# Fitting an antibody to a bacterial four-helix bundle

The starting design is an antibody Fv that sits against the helices of a bacterial four-helix bundle protein, mostly near the target's C-terminal end.

Target sequence: MAIRRFEDIEGWQLARGLTKRAYAVAMRGAFAKDFGLRDQITRASGSAMHNIAEGFDGGSNAEFVKFLRYSQRSCSEAQSQLYVAFDQGYITQDEFDSLYEQAAKTHAKVGGFIRYLLNTR

Starting design: VH: QVQLQQSGPRLVRPSQTLSLTCAISGDSVSNSKLAWSWIRQSPSRGLEWLGRTINNPEIRNKYAVSVESRITVNPDTSRNQFTLQLNSVTPEDTALYYCARQTITEDDPNYFGYWGQGTLVTVSS VL: QSALTQPASVSGSPGQSITISCTGTSSDDEDLEFAHWYQQHPDKAPKVLLYEVSNRPSGVSSRFSGSKSGNTASLTISGLQAEDQADYHCQSINLDALNVFGGGTKLTVL

In silico complex, binder last:
Amino acid sequence: MAIRRFEDIEGWQLARGLTKRAYAVAMRGAFAKDFGLRDQITRASGSAMHNIAEGFDGGSNAEFVKFLRYSQRSCSEAQSQLYVAFDQGYITQDEFDSLYEQAAKTHAKVGGFIRYLLNTR
Amino acid sequence: QVQLQQSGPRLVRPSQTLSLTCAISGDSVSNSKLAWSWIRQSPSRGLEWLGRTINNPEIRNKYAVSVESRITVNPDTSRNQFTLQLNSVTPEDTALYYCARQTITEDDPNYFGYWGQGTLVTVSS
Amino acid sequence: QSALTQPASVSGSPGQSITISCTGTSSDDEDLEFAHWYQQHPDKAPKVLLYEVSNRPSGVSSRFSGSKSGNTASLTISGLQAEDQADYHCQSINLDALNVFGGGTKLTVL
């Protein structure tokens, strides 16, 4: 189906899932007391989601692609922060693996969408 | 098996219209997940993408800047083919012409995976 | 004129490795993010060799590898064989949604 709203973009849907899960772990236990890391990871995951929406409302394909790449960078930032959360014992190995993979899937899906835009616009 | 079979004249006079046809078997020109392109090749310029059509009403045809004022690519769903029309040709349009197909989805690679056999077109008086 | 620059020719002996470069315009660093490579033997249509910089389609030998650094994509052929003698083309799509090809590289196997 055609993309008429930013919610139709699968990369956005995956980034929303990443954000939801990042908040769930960051607001729990000792992680919630680490205000610095908590704020960093919820900001990075949220930026992966919000950059897609912001780019969608931009005026050009070039601008949209730029914001899609910011979303990818935010996915990588969140992955880096997951290492700190794991090393501090805030999340389990299973939680690390799951969140890391969600960020990777989001990054890859946004990349595929960039490719699609370049071939269809 | 996907096959692209080209047809059309091999000699065209300057100022006339070059018309080529690419017949598709094993696939459909109406498949909205595919793009159908014309690409030409000459010793002096190498491979040169000319334009493409996609069967999606929200997606306009796209053409190379160098030919955009003279080119039309048209699908024909009833005959499962697509055509190239290049108006006002000059000897600079002499080349080996290919039709080609690529997948255009978010998940599939979109290189030109299927090519016609090529048609050498000479533009000469 | 081509927006992607390739050397006109390269040569190598059997068993050697060779690298073919493909460079975009100096001002646009994203020209090659989705670069593809095609091999073309005489009187044949091009055939995809690598897609999206480094991925091999099924049936393509692991002797072919690709990489990208900045605005240059590279095709490396290791263990050079006689049948590798062909023309090699890089291709990408620019931000204006136009497909662009390099000028092509003729590989001679000595």

Antibody residues carry HC (heavy chain) or LC (light chain) and are numbered sequentially along each chain; residues without a chain label are the target's. All structures here are modelled, and the effects on binding are computed from those models rather than measured.

CDR-H3 lies along the target's last helix, where HC E106 and HC D107 pair with K109, HC I104 touches N119 and T120, and HC N110 rests against R115 and N119. LC F34 and LC I93 meet the same helix around L118, and LC E52 forms a salt bridge with R115. On another helix, R69 pairs with LC E30 and LC E33. This design is the first incumbent, the running best from which each mutant is made and against which it is judged.

## 1. LC E30L

LC E30L is predicted to leave binding about the same. This CDR-L1 position loses its salt bridge to R69, as does LC E33, but LC D31 picks up the arginine. The acidic loop seems able to compensate. The change is not kept.

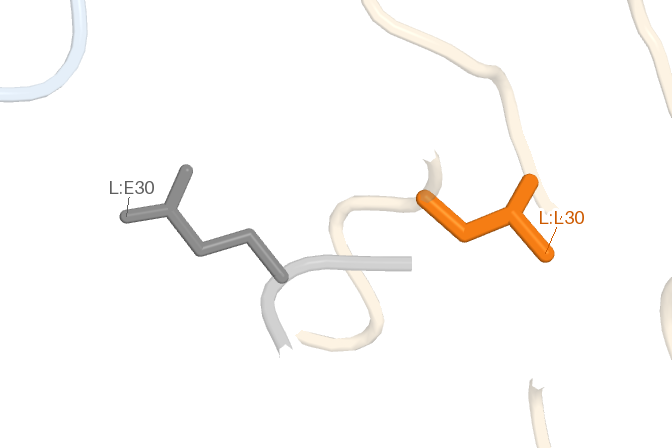
LC E30L, with the old binder overlaid on the new pose: the old side chain is gray and the new one orange, while target residues, blue in close-ups, are too distant to appear. In every panel, a dashed line is a polar contact in that particular model; the description keeps to bonds found in a majority of the models.

## 2. HC N110L

HC N110L is expected to reduce affinity sharply. The asparagine in CDR-H3 lies against R115 and N119, and the mutant yields no reliable bound structure. Leucine may be too bulky for this spot.

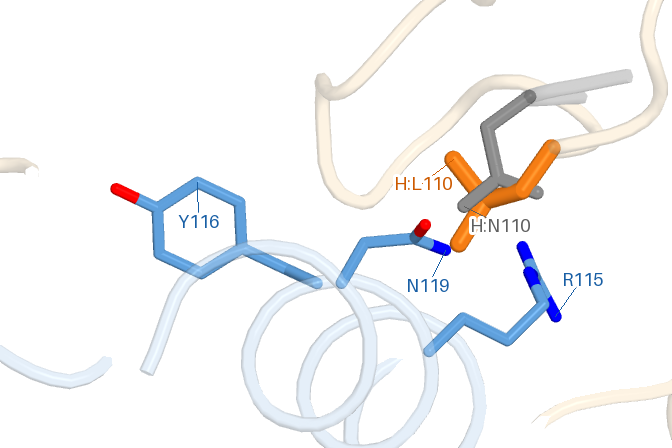
HC N110L beside target R115, Y116 and N119.

## 3. HC E106V + LC E30Y

The calculation strongly disfavors HC E106V + LC E30Y and cannot place the antibody with confidence. The replaced glutamates paired with K109 and R69 respectively, and HC E106 also lay against F113 and Y116. Since LC position 30 tolerates leucine, suspicion falls on the valine, although the tyrosine could also contribute.

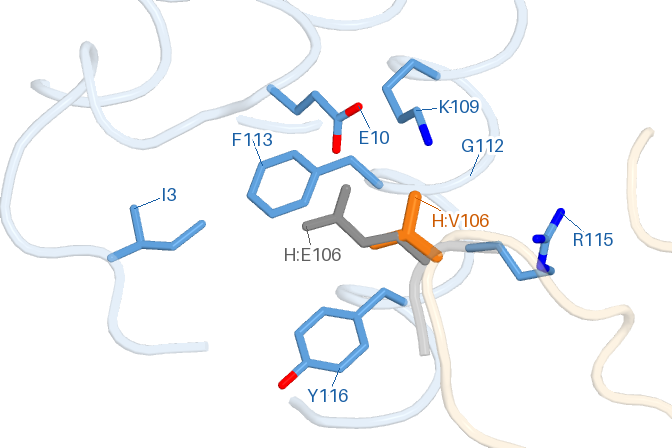
HC E106V among target residues including E10, K109, F113 and Y116.

## 4. HC I104L

HC I104L is predicted to diminish binding. Isoleucine in this CDR-H3 position contacts N119 and T120, while the mutant's placement is uncertain. The two side chains are equal in size and similarly hydrophobic, so the position of the branch probably matters.

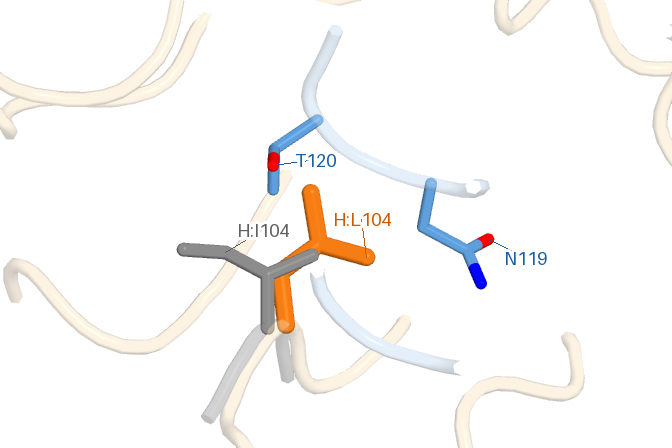
HC I104L with target N119 and T120.

## 5. LC E33R

A large drop in affinity is expected for LC E33R. The change puts a positive charge where a glutamate paired with R69. Repulsion between the arginines is a natural explanation, though there is no dependable model of the complex to confirm it.

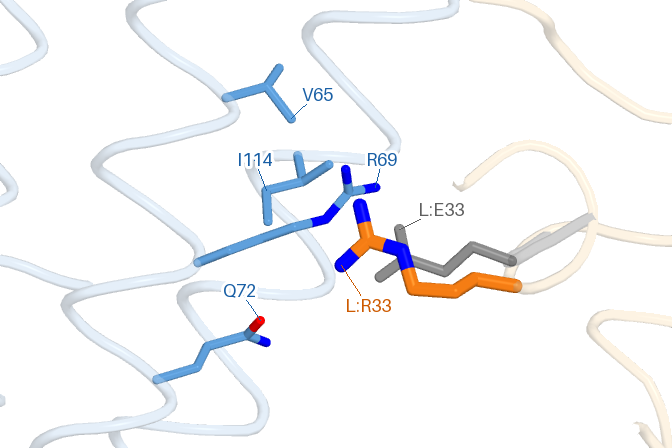
LC E33R overlaid on the earlier design's pose, near target V65, R69, Q72 and I114.

## 6. LC E52A

LC E52A is heavily disfavored by the calculation. The CDR-L2 glutamate both leans on R115 and balances its charge. Alanine has neither the reach nor the charge, which may be why no convincing binding arrangement emerges.

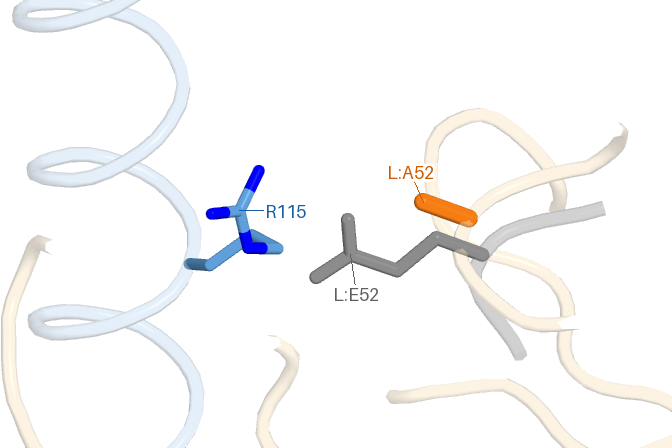
LC E52A next to target R115.

## 7. HC E58W + HC N110L

Together, HC E58W + HC N110L are predicted to diminish binding greatly. HC E58, in CDR-H2, only grazes A2, and the mutant cannot be positioned reliably. HC N110L is already very unfavorable alone, so the pair says little about tryptophan.

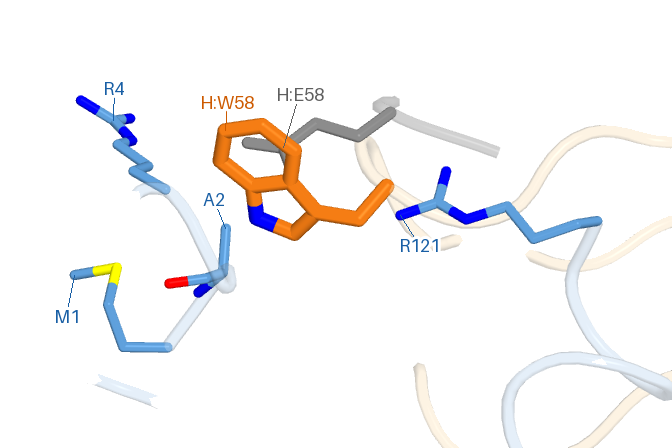
HC E58W overlaid on the earlier design's pose, with target M1, A2, R4 and R121.

## 8. HC D107G

HC D107G is expected to reduce affinity markedly, and its bound structure is uncertain. The aspartate pairs with K109 but also sits near the like-charged E10. Any relief from that repulsion appears to be outweighed by losing the salt bridge, or by glycine making CDR-H3 more flexible. The starting design remains the incumbent.

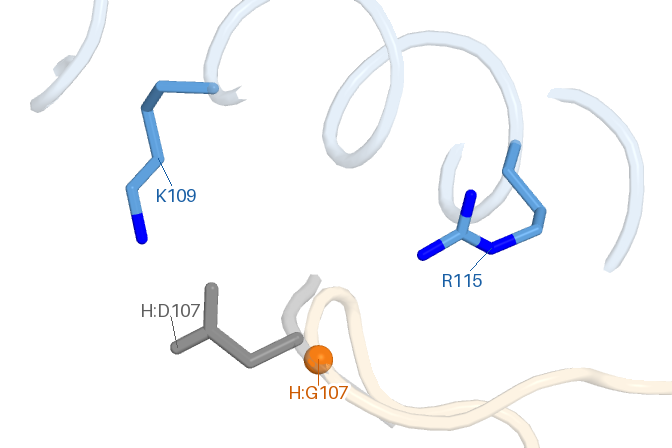
HC D107G with target K109 and R115.

## 9. HC D108E + LC D31E

HC D108E + LC D31E is predicted to boost binding. Each change lengthens an acidic side chain by one carbon. HC E108 keeps the backbone hydrogen bond to R115, and LC E31, like the aspartate before it, has no lasting target contact. Elsewhere, LC L95 comes to rest on V65. These contacts do not clearly explain the gain, and neither change can be credited alone. Both are carried forward in the new incumbent.

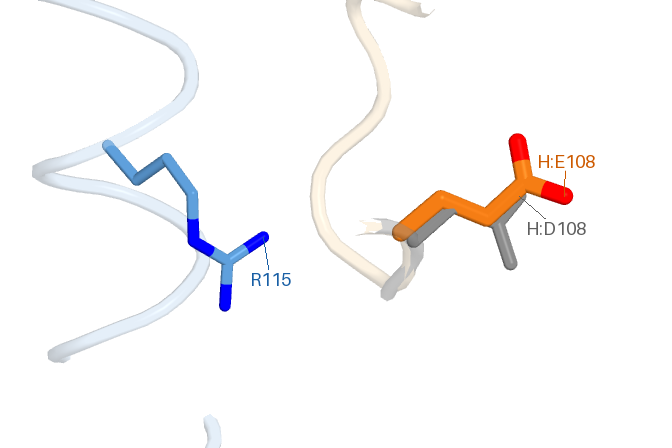
HC D108E beside target R115.

## 10. HC I54G + HC E108D

The calculation disfavors HC I54G + HC E108D. The backbone bond to R115 survives the return to aspartate, but glycine in CDR-H2 gives up the contact with T120. HC I59 and HC I104 also leave T120, and HC Q102 loses its hydrogen bond to N119. New contacts, including HC E58 against T120, apparently fail to compensate. Disturbed packing is a plausible cause, though the reversion may share the blame.

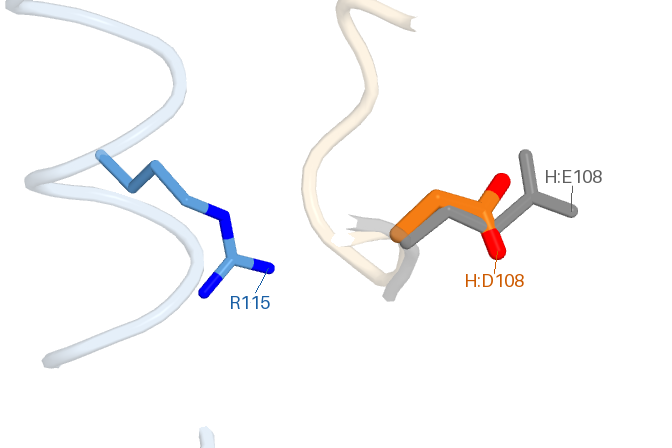
HC E108D beside target R115.

## 11. HC N110A

HC N110A is expected to enhance affinity greatly. In the incumbent, the asparagine presses against R115 and N119 and hydrogen-bonds to the latter; alanine only brushes them. HC Q102 also loses its bond to N119, and LC E52 stops packing against R115 while keeping the salt bridge. Meanwhile, LC A97 gains contact with L118.

The lost contacts alone would suggest the opposite result. Read alongside the leucine mutant, however, the outcome points to a cramped site where a small side chain lets the surfaces settle together. This mutant becomes the incumbent.

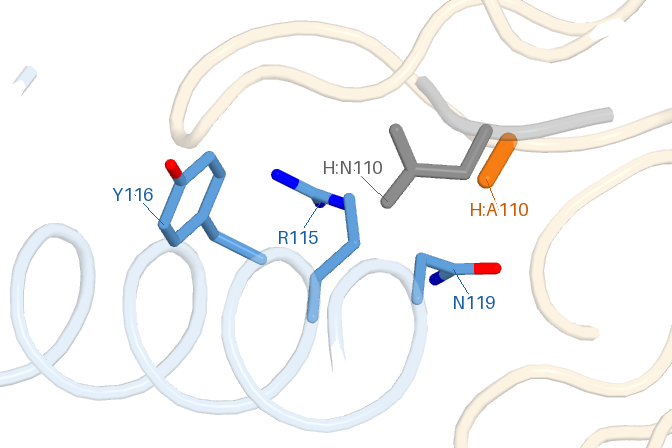
HC N110A with target R115, Y116 and N119.

## 12. HC N56D

Predicted binding hardly moves with HC N56D. Neither residue at this CDR-H2 position holds on to the target. Elsewhere, LC E31 gains a salt bridge to R69 while LC E30 loses one to R73, perhaps an even trade. The incumbent stays.

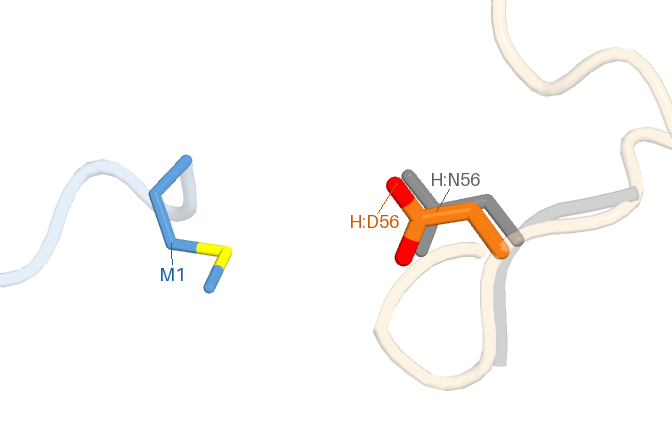
HC N56D near target M1.

## 13. HC N55H

The calculation is essentially indifferent to HC N55H. Neither asparagine nor histidine makes a persistent target contact from this part of CDR-H2, so there seems little to gain or lose. The change is not adopted.

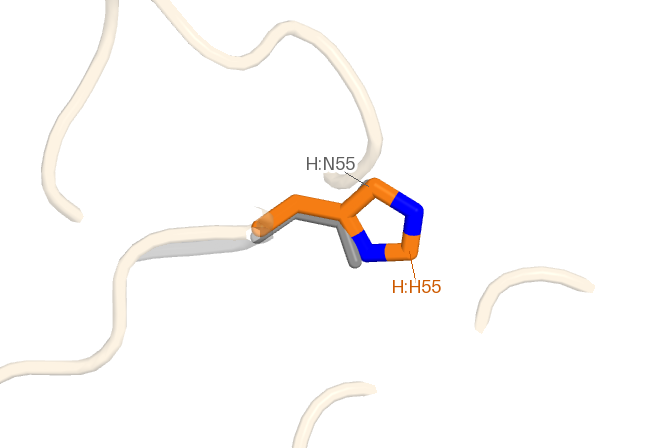
HC N55H, with no target residue near enough to show.

## 14. HC N56D + LC N99Q

HC N56D + LC N99Q is expected to leave affinity roughly unchanged. The longer glutamine reaches from CDR-L3 to hydrogen-bond with N119, HC D56 stays unengaged, and the salt-bridge trade of mutant 12 recurs. A new hydrogen bond may only repay the cost of taking its partners out of water. Neither change is kept.

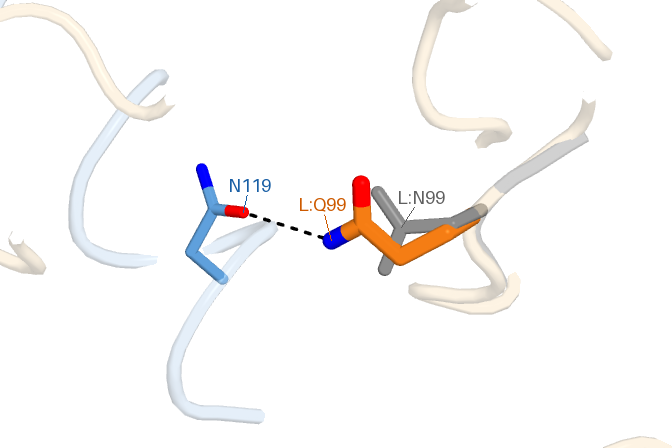
LC N99Q next to target N119.

## 15. LC I93F

LC I93F is predicted to diminish binding severely. The CDR-L3 isoleucine fits against both L118 and N119, whereas phenylalanine retains only N119, and HC I54 also loses T120. The larger, rigid ring probably fits poorly enough to shift the interface.

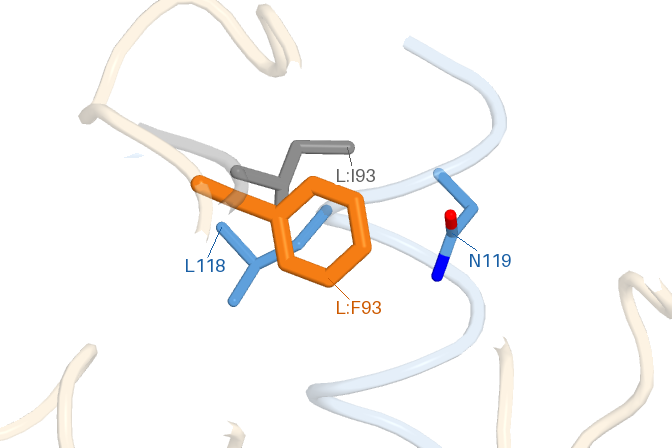
LC I93F with target L118 and N119.

## 16. HC T105I + HC A110K

HC T105I + HC A110K is strongly disfavored by the calculation, with no trustworthy structure to inspect. Both original residues only skim the helix around R115. Lysine brings length and positive charge to an apparently tight site beside that arginine, making it the likelier cause, but the isoleucine is not tested separately.

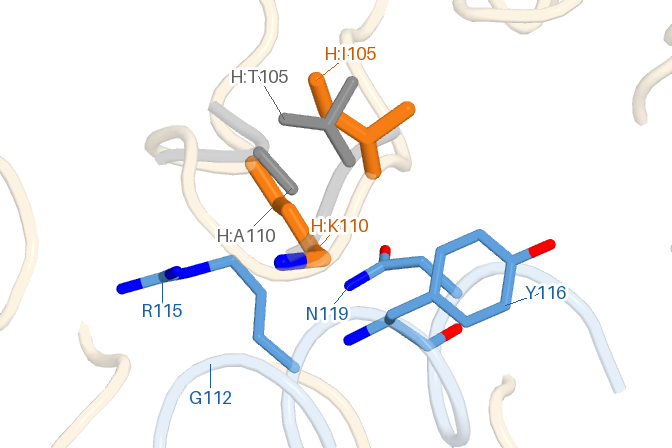
HC T105I + HC A110K overlaid on the earlier design's pose, with target G112, R115, Y116 and N119.

## 17. LC F34Q + LC L95V

LC F34Q + LC L95V is expected to reduce affinity substantially. The CDR-L1 phenylalanine covers I114, R115 and L118, while glutamine touches only R115. In CDR-L3, valine keeps A62 but exchanges V65 for L118, which LC A97 releases. Losing the ring from a hydrophobic patch is a likely cost, although the two effects cannot be separated. The incumbent stands.

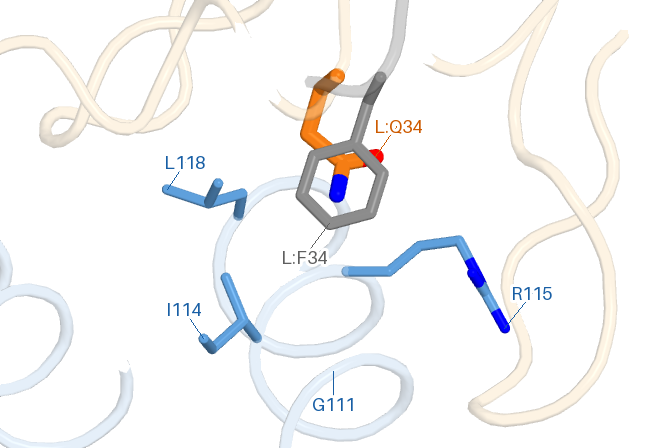
LC F34Q among target G111, I114, R115 and L118.

## The resulting design and what the target wants

The best design is mutant 11, which carries HC D108E + HC N110A + LC D31E and is predicted to bind far better than the start.

Final design: VH: QVQLQQSGPRLVRPSQTLSLTCAISGDSVSNSKLAWSWIRQSPSRGLEWLGRTINNPEIRNKYAVSVESRITVNPDTSRNQFTLQLNSVTPEDTALYYCARQTITEDEPAYFGYWGQGTLVTVSS VL: QSALTQPASVSGSPGQSITISCTGTSSDDEELEFAHWYQQHPDKAPKVLLYEVSNRPSGVSSRFSGSKSGNTASLTISGLQAEDQADYHCQSINLDALNVFGGGTKLTVL

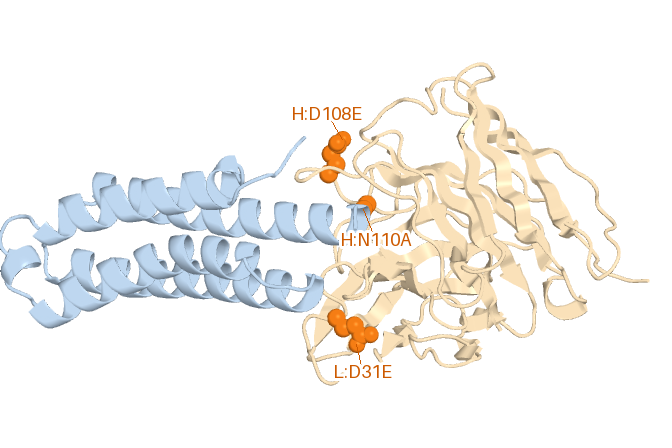
The whole final complex, with the target pale blue, the binder pale orange and the side chains that differ from the start as orange spheres.

The predictions favor acidic side chains facing the target's basic ones: HC D107 at K109, LC E52 at R115 and LC E33 at R69. HC E106 probably belongs in this group, whereas LC E30 can give way to leucine. Glutamates at HC 108 and LC 31 are favored as a pair.

Along the last helix, the calculations favor hydrophobic side chains of particular shapes: isoleucine at HC 104 against N119 and T120, and isoleucine at LC 93 against L118 and N119. Paired changes suggest also keeping LC F34 over I114 and L118, and HC I54 at T120. The clearest predicted gain comes from a small residue, alanine, at HC 110, even at the price of hydrogen bonds.

The predictions argue against adding bulk at HC 110 or LC 93, placing positive charge beside the target's arginines, and removing the key acids. They show little return from the changes tried at HC 55 and HC 56, or from simply adding a hydrogen bond to N119.